# Design review: a minibinder for a DUF4926 protein

The target is the DUF4926 domain-containing protein from Undibacterium rugosum.

Target sequence: MIYRMQFASDVIRDGMGLELIDESNTVVAEVFRNDSTHELVFSAFTENIPFIEIEKLVSVARHDLQTFEDGTVLPMKKE

Starting binder: MEFRVREEDGVLYAENDLDRFVVERVDGLVNAVAEAKPDHPYLENWPYPEVEFIFDYYADSLEEAFERALREYERILASR

Modelled complex:
């Protein structure tokens, strides 16, 4: 199965997602950078996703979305 | 990097040698789709042959949304 990735913002969740998309144009997994909480969150929406595709997704997300959890100024929790 | 910007039939198009944007209103939001052209340095280490960026905003104009989308797009591309 052939996969691709795309970046997609979300005004409701307030952030930027990196989406893993299968041949049917279904988003099967996502790493979402929540700009309100300053966290990166991984979600899988289907089963049996090839591990190599998850490795690619996480690697790109760490590099290109990780401004909050990469050793720079992390989000401060305000509880 | 200067963009050639035009508006046609309610859609804003912006393009330069490396970047392409299409911006239009969709369902109460302004949607901006950005694409890095094949020669963009970002694609040298990208694991797929293409990349798209999809932005949605509560914006008052197509130009405002384009400017916001461009800022975020360039931030991500500069991370490499």
């Amino acid at each position: 199965m052939i996969y691709r990735m795309q970046f997609a913002s979300d005004v409701i969740r307030d952030g930027m997602g990196l989406e893993l998309i299968d041949e049917s144009n279904t988003v099967v997994a996502e790493v979402f950078r929540n700009d309100s909480t300053h966290e990166l969150v991984f979600s899988a929406f289907t089963e049996n996703i090839p591990f190599i595709e998850i490795e690619k997704l996480v690697s790109v997300a760490r590099h290109d979305l990780q401004t909050f959890e990469d050793g720079t100024v992390l989000p401060m929790k305000k509880e | 990097m200067e963009f050639r910007v035009r508006e046609e039939d309610g859609v804003l198009y912006a393009e330069n040698d490396l970047d392409r944007f299409v911006v239009e209103r969709v369902d109460g939001l302004v949607n901006a789709v950005a694409e890095a052209k094949p020669d963009h340095p970002y694609l040298e280490n990208w694991p797929y042959p293409e990349v798209e960026f999809i932005f949605d905003y509560y914006a008052d104009s197509l130009e405002e949304a384009f400017e916001r989308a461009l800022r975020e797009y360039e931030r991500i591309l500069a991370s490499r």

All structures and outcomes here are computed, with each effect derived by comparing predicted interfaces rather than by measurement.

## Step 1: Tyr48 to Trp

The Tyr48 to Trp variant is predicted to lose affinity. In a binder loop, Tyr48 rests against target Tyr3, Arg4 and Met5 and hydrogen bonds to Glu53. Trp keeps that bond and reaches target Leu20, Lys56, Leu57 and Val60, but leaves Tyr3. The larger ring may fit less well despite touching more. The starting design remains the running best.

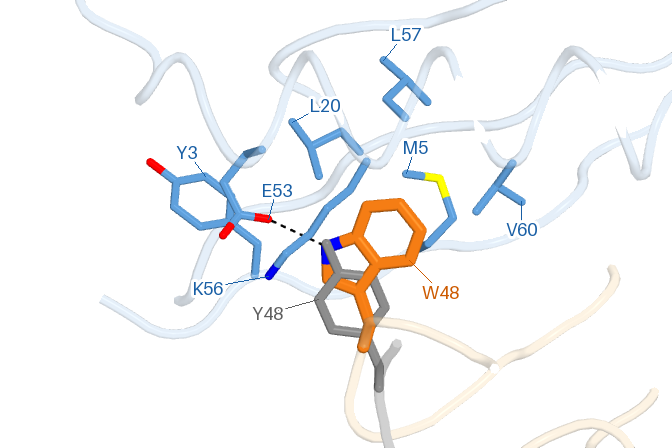
Tyr48 to Trp near target Tyr3, Met5 and Glu53, with the old side chain gray, the new one orange and target residues blue. These views use one predicted model apiece and draw its polar contacts as dashes; the text counts only contacts that most of the models share.

## Step 2: Tyr42 to Phe, Ile54 to Asn, Tyr58 to Phe

Set against the running best, this variant has inferior predicted binding. Removing the hydroxyl from helical Tyr42 removes its hydrogen bond to target Asp64, a plausible cause, though not isolated. Asn54 retains the backbone bonds to target Phe7 and Ser9, and Phe58 still meets target Val11.

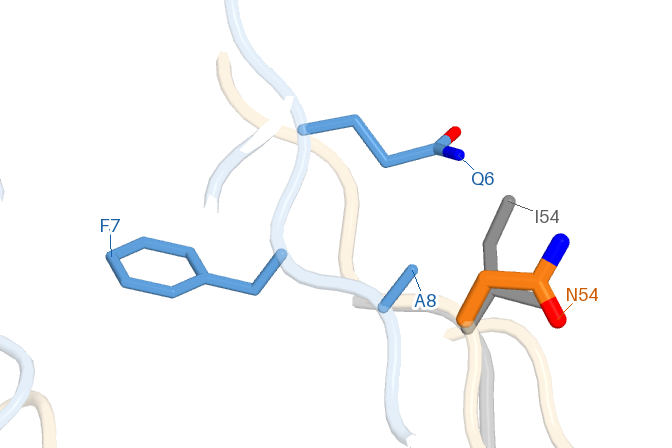
Ile54 to Asn beside target Gln6, Phe7 and Ala8.

## Step 3: Tyr48 to Glu, Phe53 to Trp, Arg80 to Tyr

Predicted affinity is severely compromised, and no reliable complex emerges. Glu48 would bring negative charge near target Glu53, Trp53 enlarges a strand residue lying against target Phe7, and Tyr80 cannot reproduce the terminal arginine's salt bridge to target Asp64. Any of these could contribute.

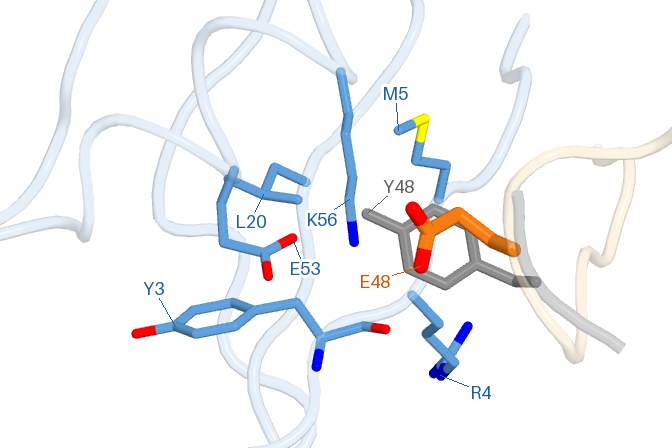
Tyr48 to Glu among target Tyr3, Arg4, Met5 and Glu53.

## Step 4: Tyr48 to Ile, Glu72 to Ile

These mutations sharply reduce modelled affinity. Ile48 touches only target Met5, lacking both the reach of tyrosine and its hydroxyl for target Glu53. Binder Tyr42 also loses target Asp64. Ile72, on the final helix, sits more closely against target Met16, evidently without compensating.

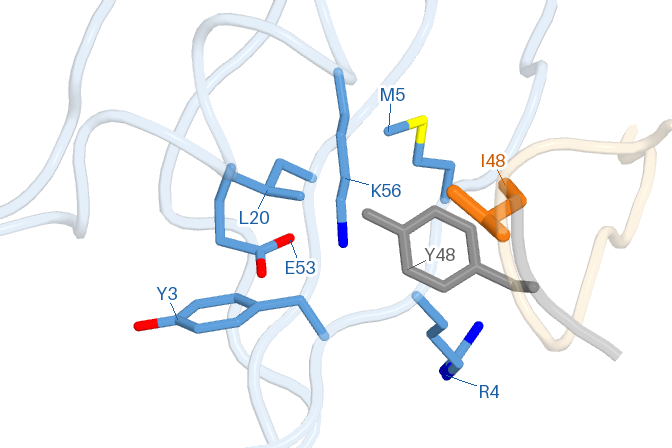
Tyr48 to Ile near target Tyr3, Met5 and Glu53.

## Step 5: Phe53 to Tyr

In the model, this mutation seems to hurt binding badly, leaving the binder's placement uncertain. Phe53 lies against target Phe7, and tyrosine adds only a hydroxyl. That polar group probably finds neither room nor a partner in this hydrophobic contact.

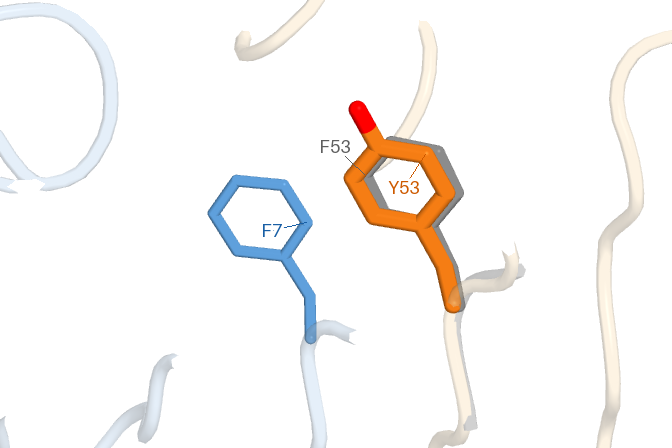
Phe53 to Tyr beside target Phe7.

## Step 6: Trp46 to Phe

The Trp46 to Phe variant is expected to gain affinity. This loop residue gives up target Phe7 but keeps Met5 and Val60, while binder Pro47 shifts from target Met5 to Lys56. The smaller ring may let the loop settle more comfortably. Phe46 joins the running best.

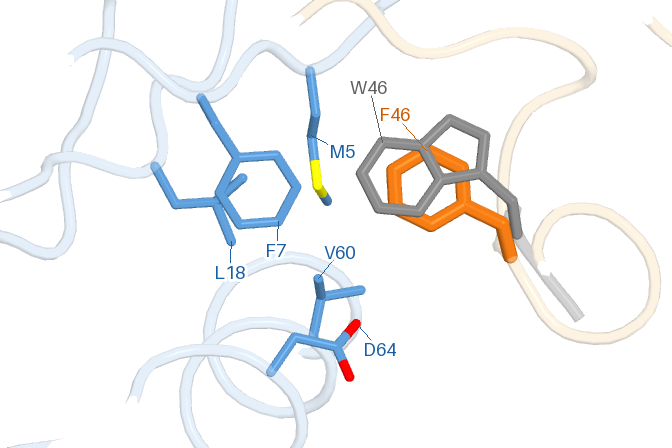
Trp46 to Phe among target Met5, Phe7 and Val60.

## Step 7: Pro47 to Val, Glu72 to Ile

Compared with the running best, predicted binding is far inferior, with no dependable bound arrangement. Pro47 meets target Lys56 and Val60 and probably stiffens its loop. Glu72 in the running best touches target Met16 and forms a salt bridge with Arg33, which isoleucine cannot do. The two losses cannot be separated.

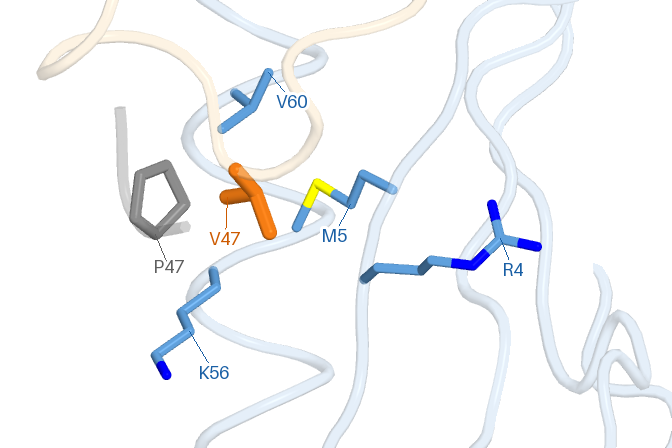
Pro47 to Val, laid onto the earlier design's pose, near target Lys56 and Val60.

## Step 8: Tyr42 to Arg, Phe55 to Asn

Modelled affinity falls steeply, and the complex is again unresolved. Arginine could in principle pair with target Asp64, but lacks the ring that Tyr42 rests against it. Asn55 puts a small polar group where the strand offered target Met16 a hydrophobic partner.

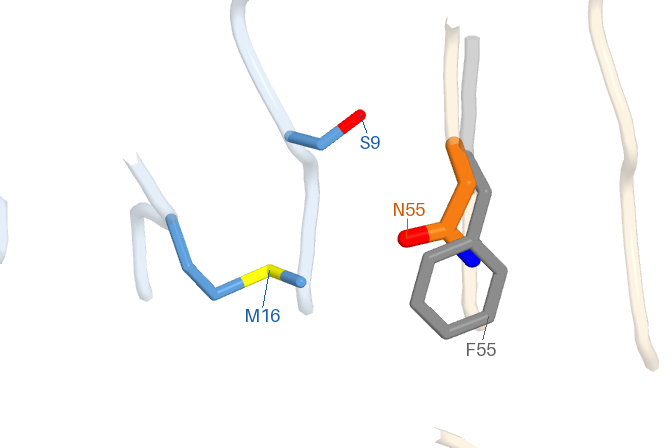
Phe55 to Asn near target Ser9 and Met16.

## Step 9: Ala36 to Pro, Asp56 to Asn

These mutations boost predicted affinity, and both enter the running best. The contacts do not explain why: position 36 has no persistent target contact, position 56 keeps its backbone bond to target Ser9, and binder Arg75 now approaches the like-charged target Arg33. Proline's rigidity or the removal of a negative charge might help.

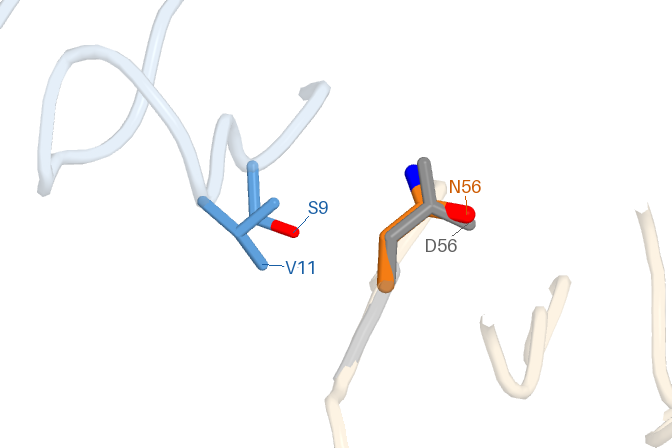
Asp56 to Asn near target Ser9 and Val11.

## Step 10: Phe46 to Trp, Ser79 to Ala, Arg80 to Gln

This combination seems to hurt modelled binding. Trp46 regains target Phe7, but reverses the favorable change of step 6. Ala79 bonds to target His63 through the backbone and touches Gln66, yet loses serine's hydrogen bond to Asp64. Gln80 gives up the salt bridge to that same aspartate.

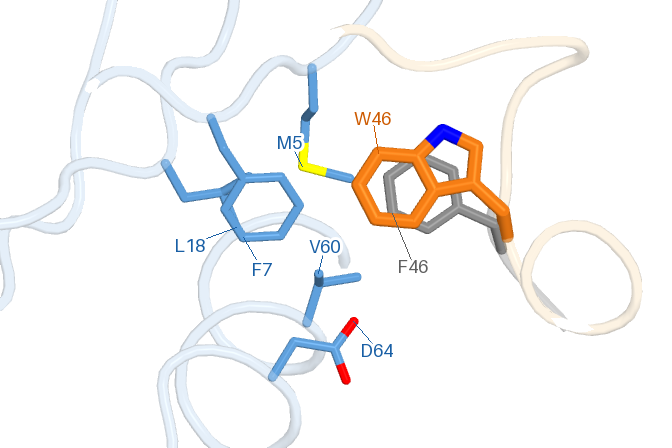
Phe46 to Trp among target Met5, Phe7 and Val60.

## Step 11: Glu52 to Phe, Phe53 to Leu

This variant is predicted to roughly match the running best in affinity, and is not carried forward. Position 52 still pairs with target Phe7 through the backbone, and Leu53 still touches its side chain. Together with step 5, this suggests that nonpolar character matters more than aromaticity at 53, although the two mutations could offset each other.

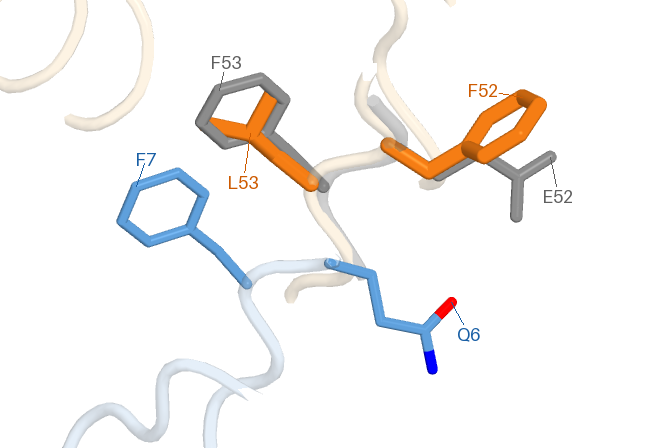
Glu52 to Phe and Phe53 to Leu beside target Gln6 and Phe7.

## Step 12: Tyr42 to His, Ile54 to Met, Arg80 to Ile

Against the running best, computed binding is much inferior. His42 makes no lasting target contact and Ile80 only grazes target Asp64, so both the hydrogen bond and the salt bridge disappear. Met54 preserves the strand pairing and the contact with target Ala8, making the losses at Asp64 the likelier explanation.

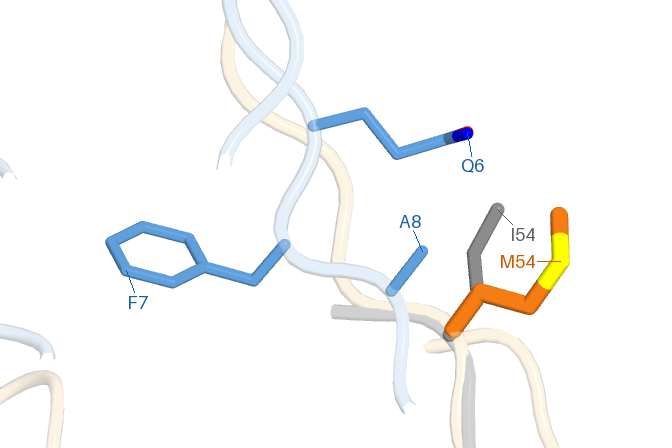
Ile54 to Met beside target Gln6, Phe7 and Ala8.

## Step 13: Phe46 to His, Phe55 to Tyr, Asn56 to Asp

Expected affinity is heavily compromised. The more polar His46 keeps target Val60 but loses Met5. Tyr55 still meets target Met16, now with an added hydroxyl, and Asp56 restores a negative charge while keeping the backbone bond to target Ser9. All raise polarity, but none is tested alone.

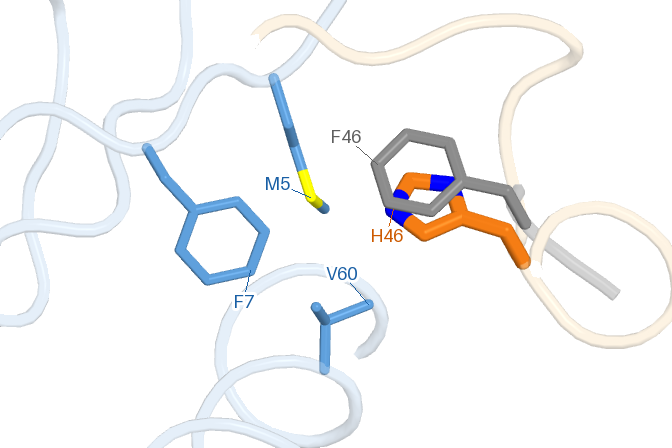
Phe46 to His near target Met5, Phe7 and Val60.

## Step 14: Phe46 to Leu

The Phe46 to Leu mutation compromises predicted affinity. Leucine also holds target Val60 while losing Met5, and a new contact between binder Ile54 and target Gln6 does not make up for it. Hydrophobicity alone appears insufficient here, perhaps because phenylalanine has the right shape to span both residues.

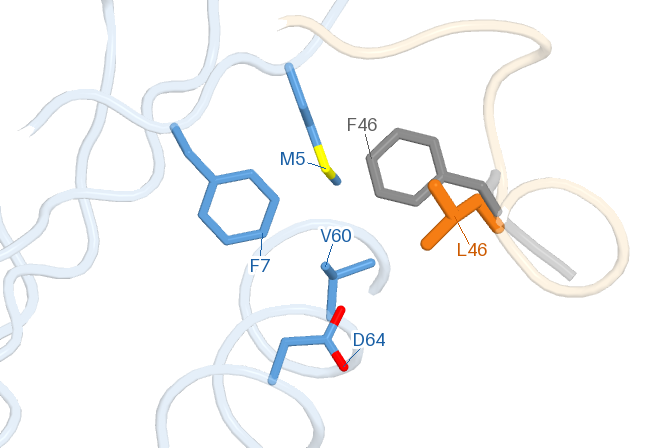
Phe46 to Leu near target Met5 and Val60.

## Step 15: Glu72 to Leu, Ile76 to Ala

The model suggests that this pair hurts binding. Ile76 extends from the final helix to target Phe7 and Asp64, whereas alanine no longer reaches Phe7 and probably leaves a gap. Leu72 merely brushes target Glu69. Binder Arg75 gains a salt bridge to Glu69, but binder Leu29 loses target Val11.

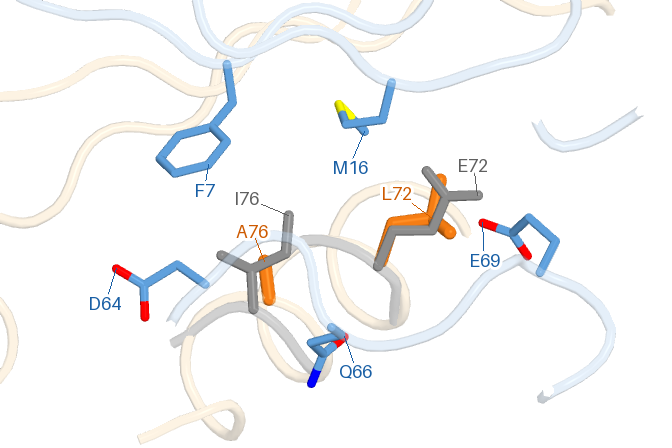
Ile76 to Ala and Glu72 to Leu near target Phe7, Met16, Asp64 and Glu69.

## Step 16: Ile54 to Val

The Ile54 to Val variant is expected to keep about the same affinity, so the running best retains isoleucine. Valine, also a beta-branched residue suited to strands, preserves the backbone bonds to target Phe7 and Ser9 and the contact with Ala8, and adds Gln6.

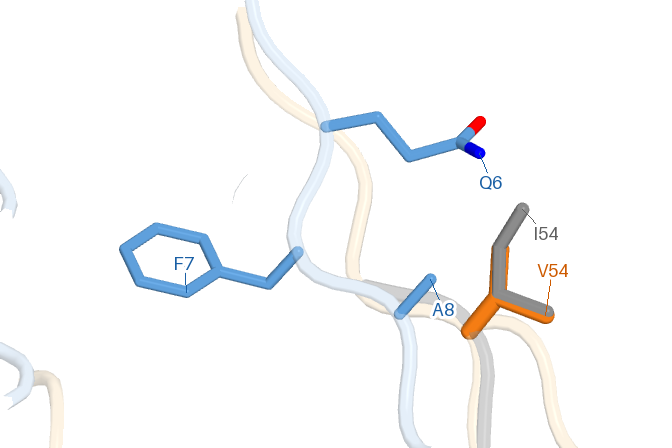
Ile54 to Val beside target Gln6, Phe7 and Ala8.

## Step 17: Asn31 to Gln, Glu50 to Ser, Glu52 to Gln

Predicted binding is superior to that of the running best, and all three mutations are carried forward. Their own contacts hardly change: position 31 has no steady partner, 50 skims target Met5, and 52 pairs with target Phe7. Elsewhere, binder Asn56, Arg75 and Ser79 gain hydrogen bonds to the backbone of target Ser9, Thr67 and His63, respectively. Removing negative charge may suit this acidic target, but no single mutation can be credited.

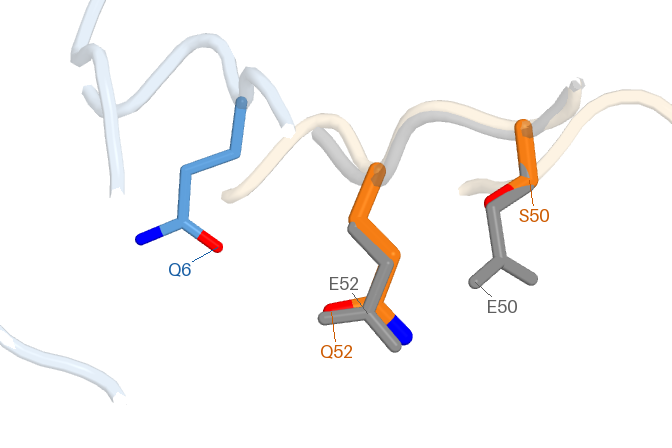
Glu52 to Gln and Glu50 to Ser near target Gln6.

## Step 18: Tyr42 to Trp, Phe46 to Tyr, Phe53 to Leu

Modelled affinity drops sharply. Trp42 loses the hydrogen bond to target Asp64, Tyr46 loses target Met5, and binder Arg75 loses its bond to the target Thr67 backbone. Leu53 still touches target Phe7 and was tolerated in step 11, so suspicion falls mainly on the other two mutations.

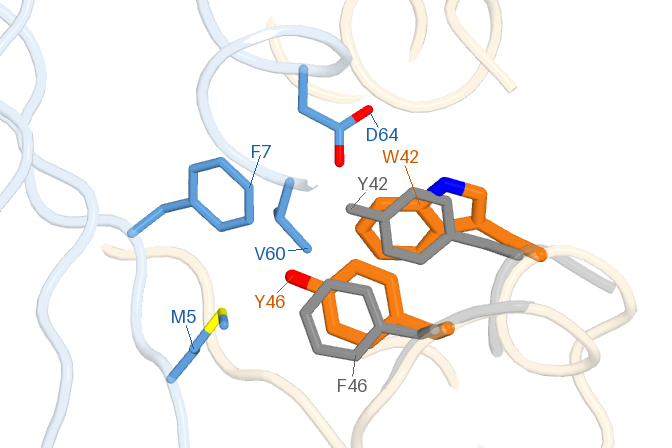
Phe46 to Tyr and Tyr42 to Trp near target Met5, Phe7, Val60 and Asp64.

## The resulting design

The best design overall comes from step 17 and carries Asn31 to Gln, Ala36 to Pro, Trp46 to Phe, Glu50 to Ser, Glu52 to Gln and Asp56 to Asn. Its interface is confidently modelled, and its predicted binding is far better than at the start.

Final binder: MEFRVREEDGVLYAENDLDRFVVERVDGLVQAVAEPKPDHPYLENFPYPSVQFIFNYYADSLEEAFERALREYERILASR

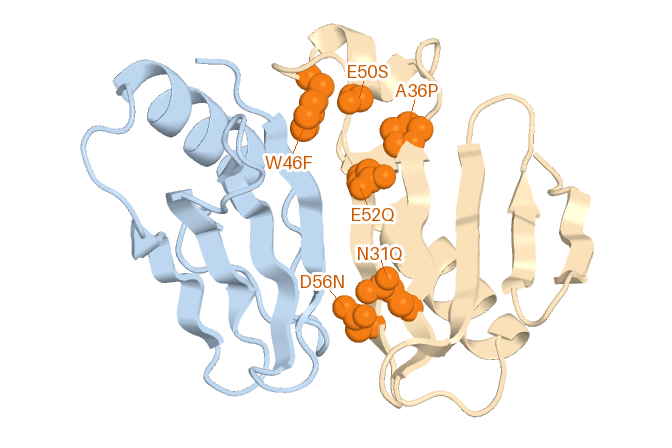
The final complex, with the target pale blue, the binder pale orange and side chains that differ from the start as orange spheres.

## What this target wants

The predictions favor a binder strand that pairs, through positions 52 and 54, with the backbone of target Phe7 and Ser9. Ile or Val serves at 54. Nonpolar side chains cover the adjacent surface, with binder Phe53 and Ile76 on target Phe7, and binder Phe55 on target Met16.

In the binder loop, they favor Phe46 across target Met5 and Val60, Pro47 beside it, and Tyr48 bonded to target Glu53. Target Asp64 is best served by binder Tyr42, Ser79 and Arg80, and neutral polar residues are preferred at binder positions 50, 52 and 56, although this evidence comes from combined mutations.

The clearest things to avoid are a hydroxyl on the ring at 53, Trp at 48, and Trp or Leu at 46. Combinations that strip target Asp64 of its partners also fare poorly, and a larger side chain that touches more of the target does not necessarily improve predicted binding.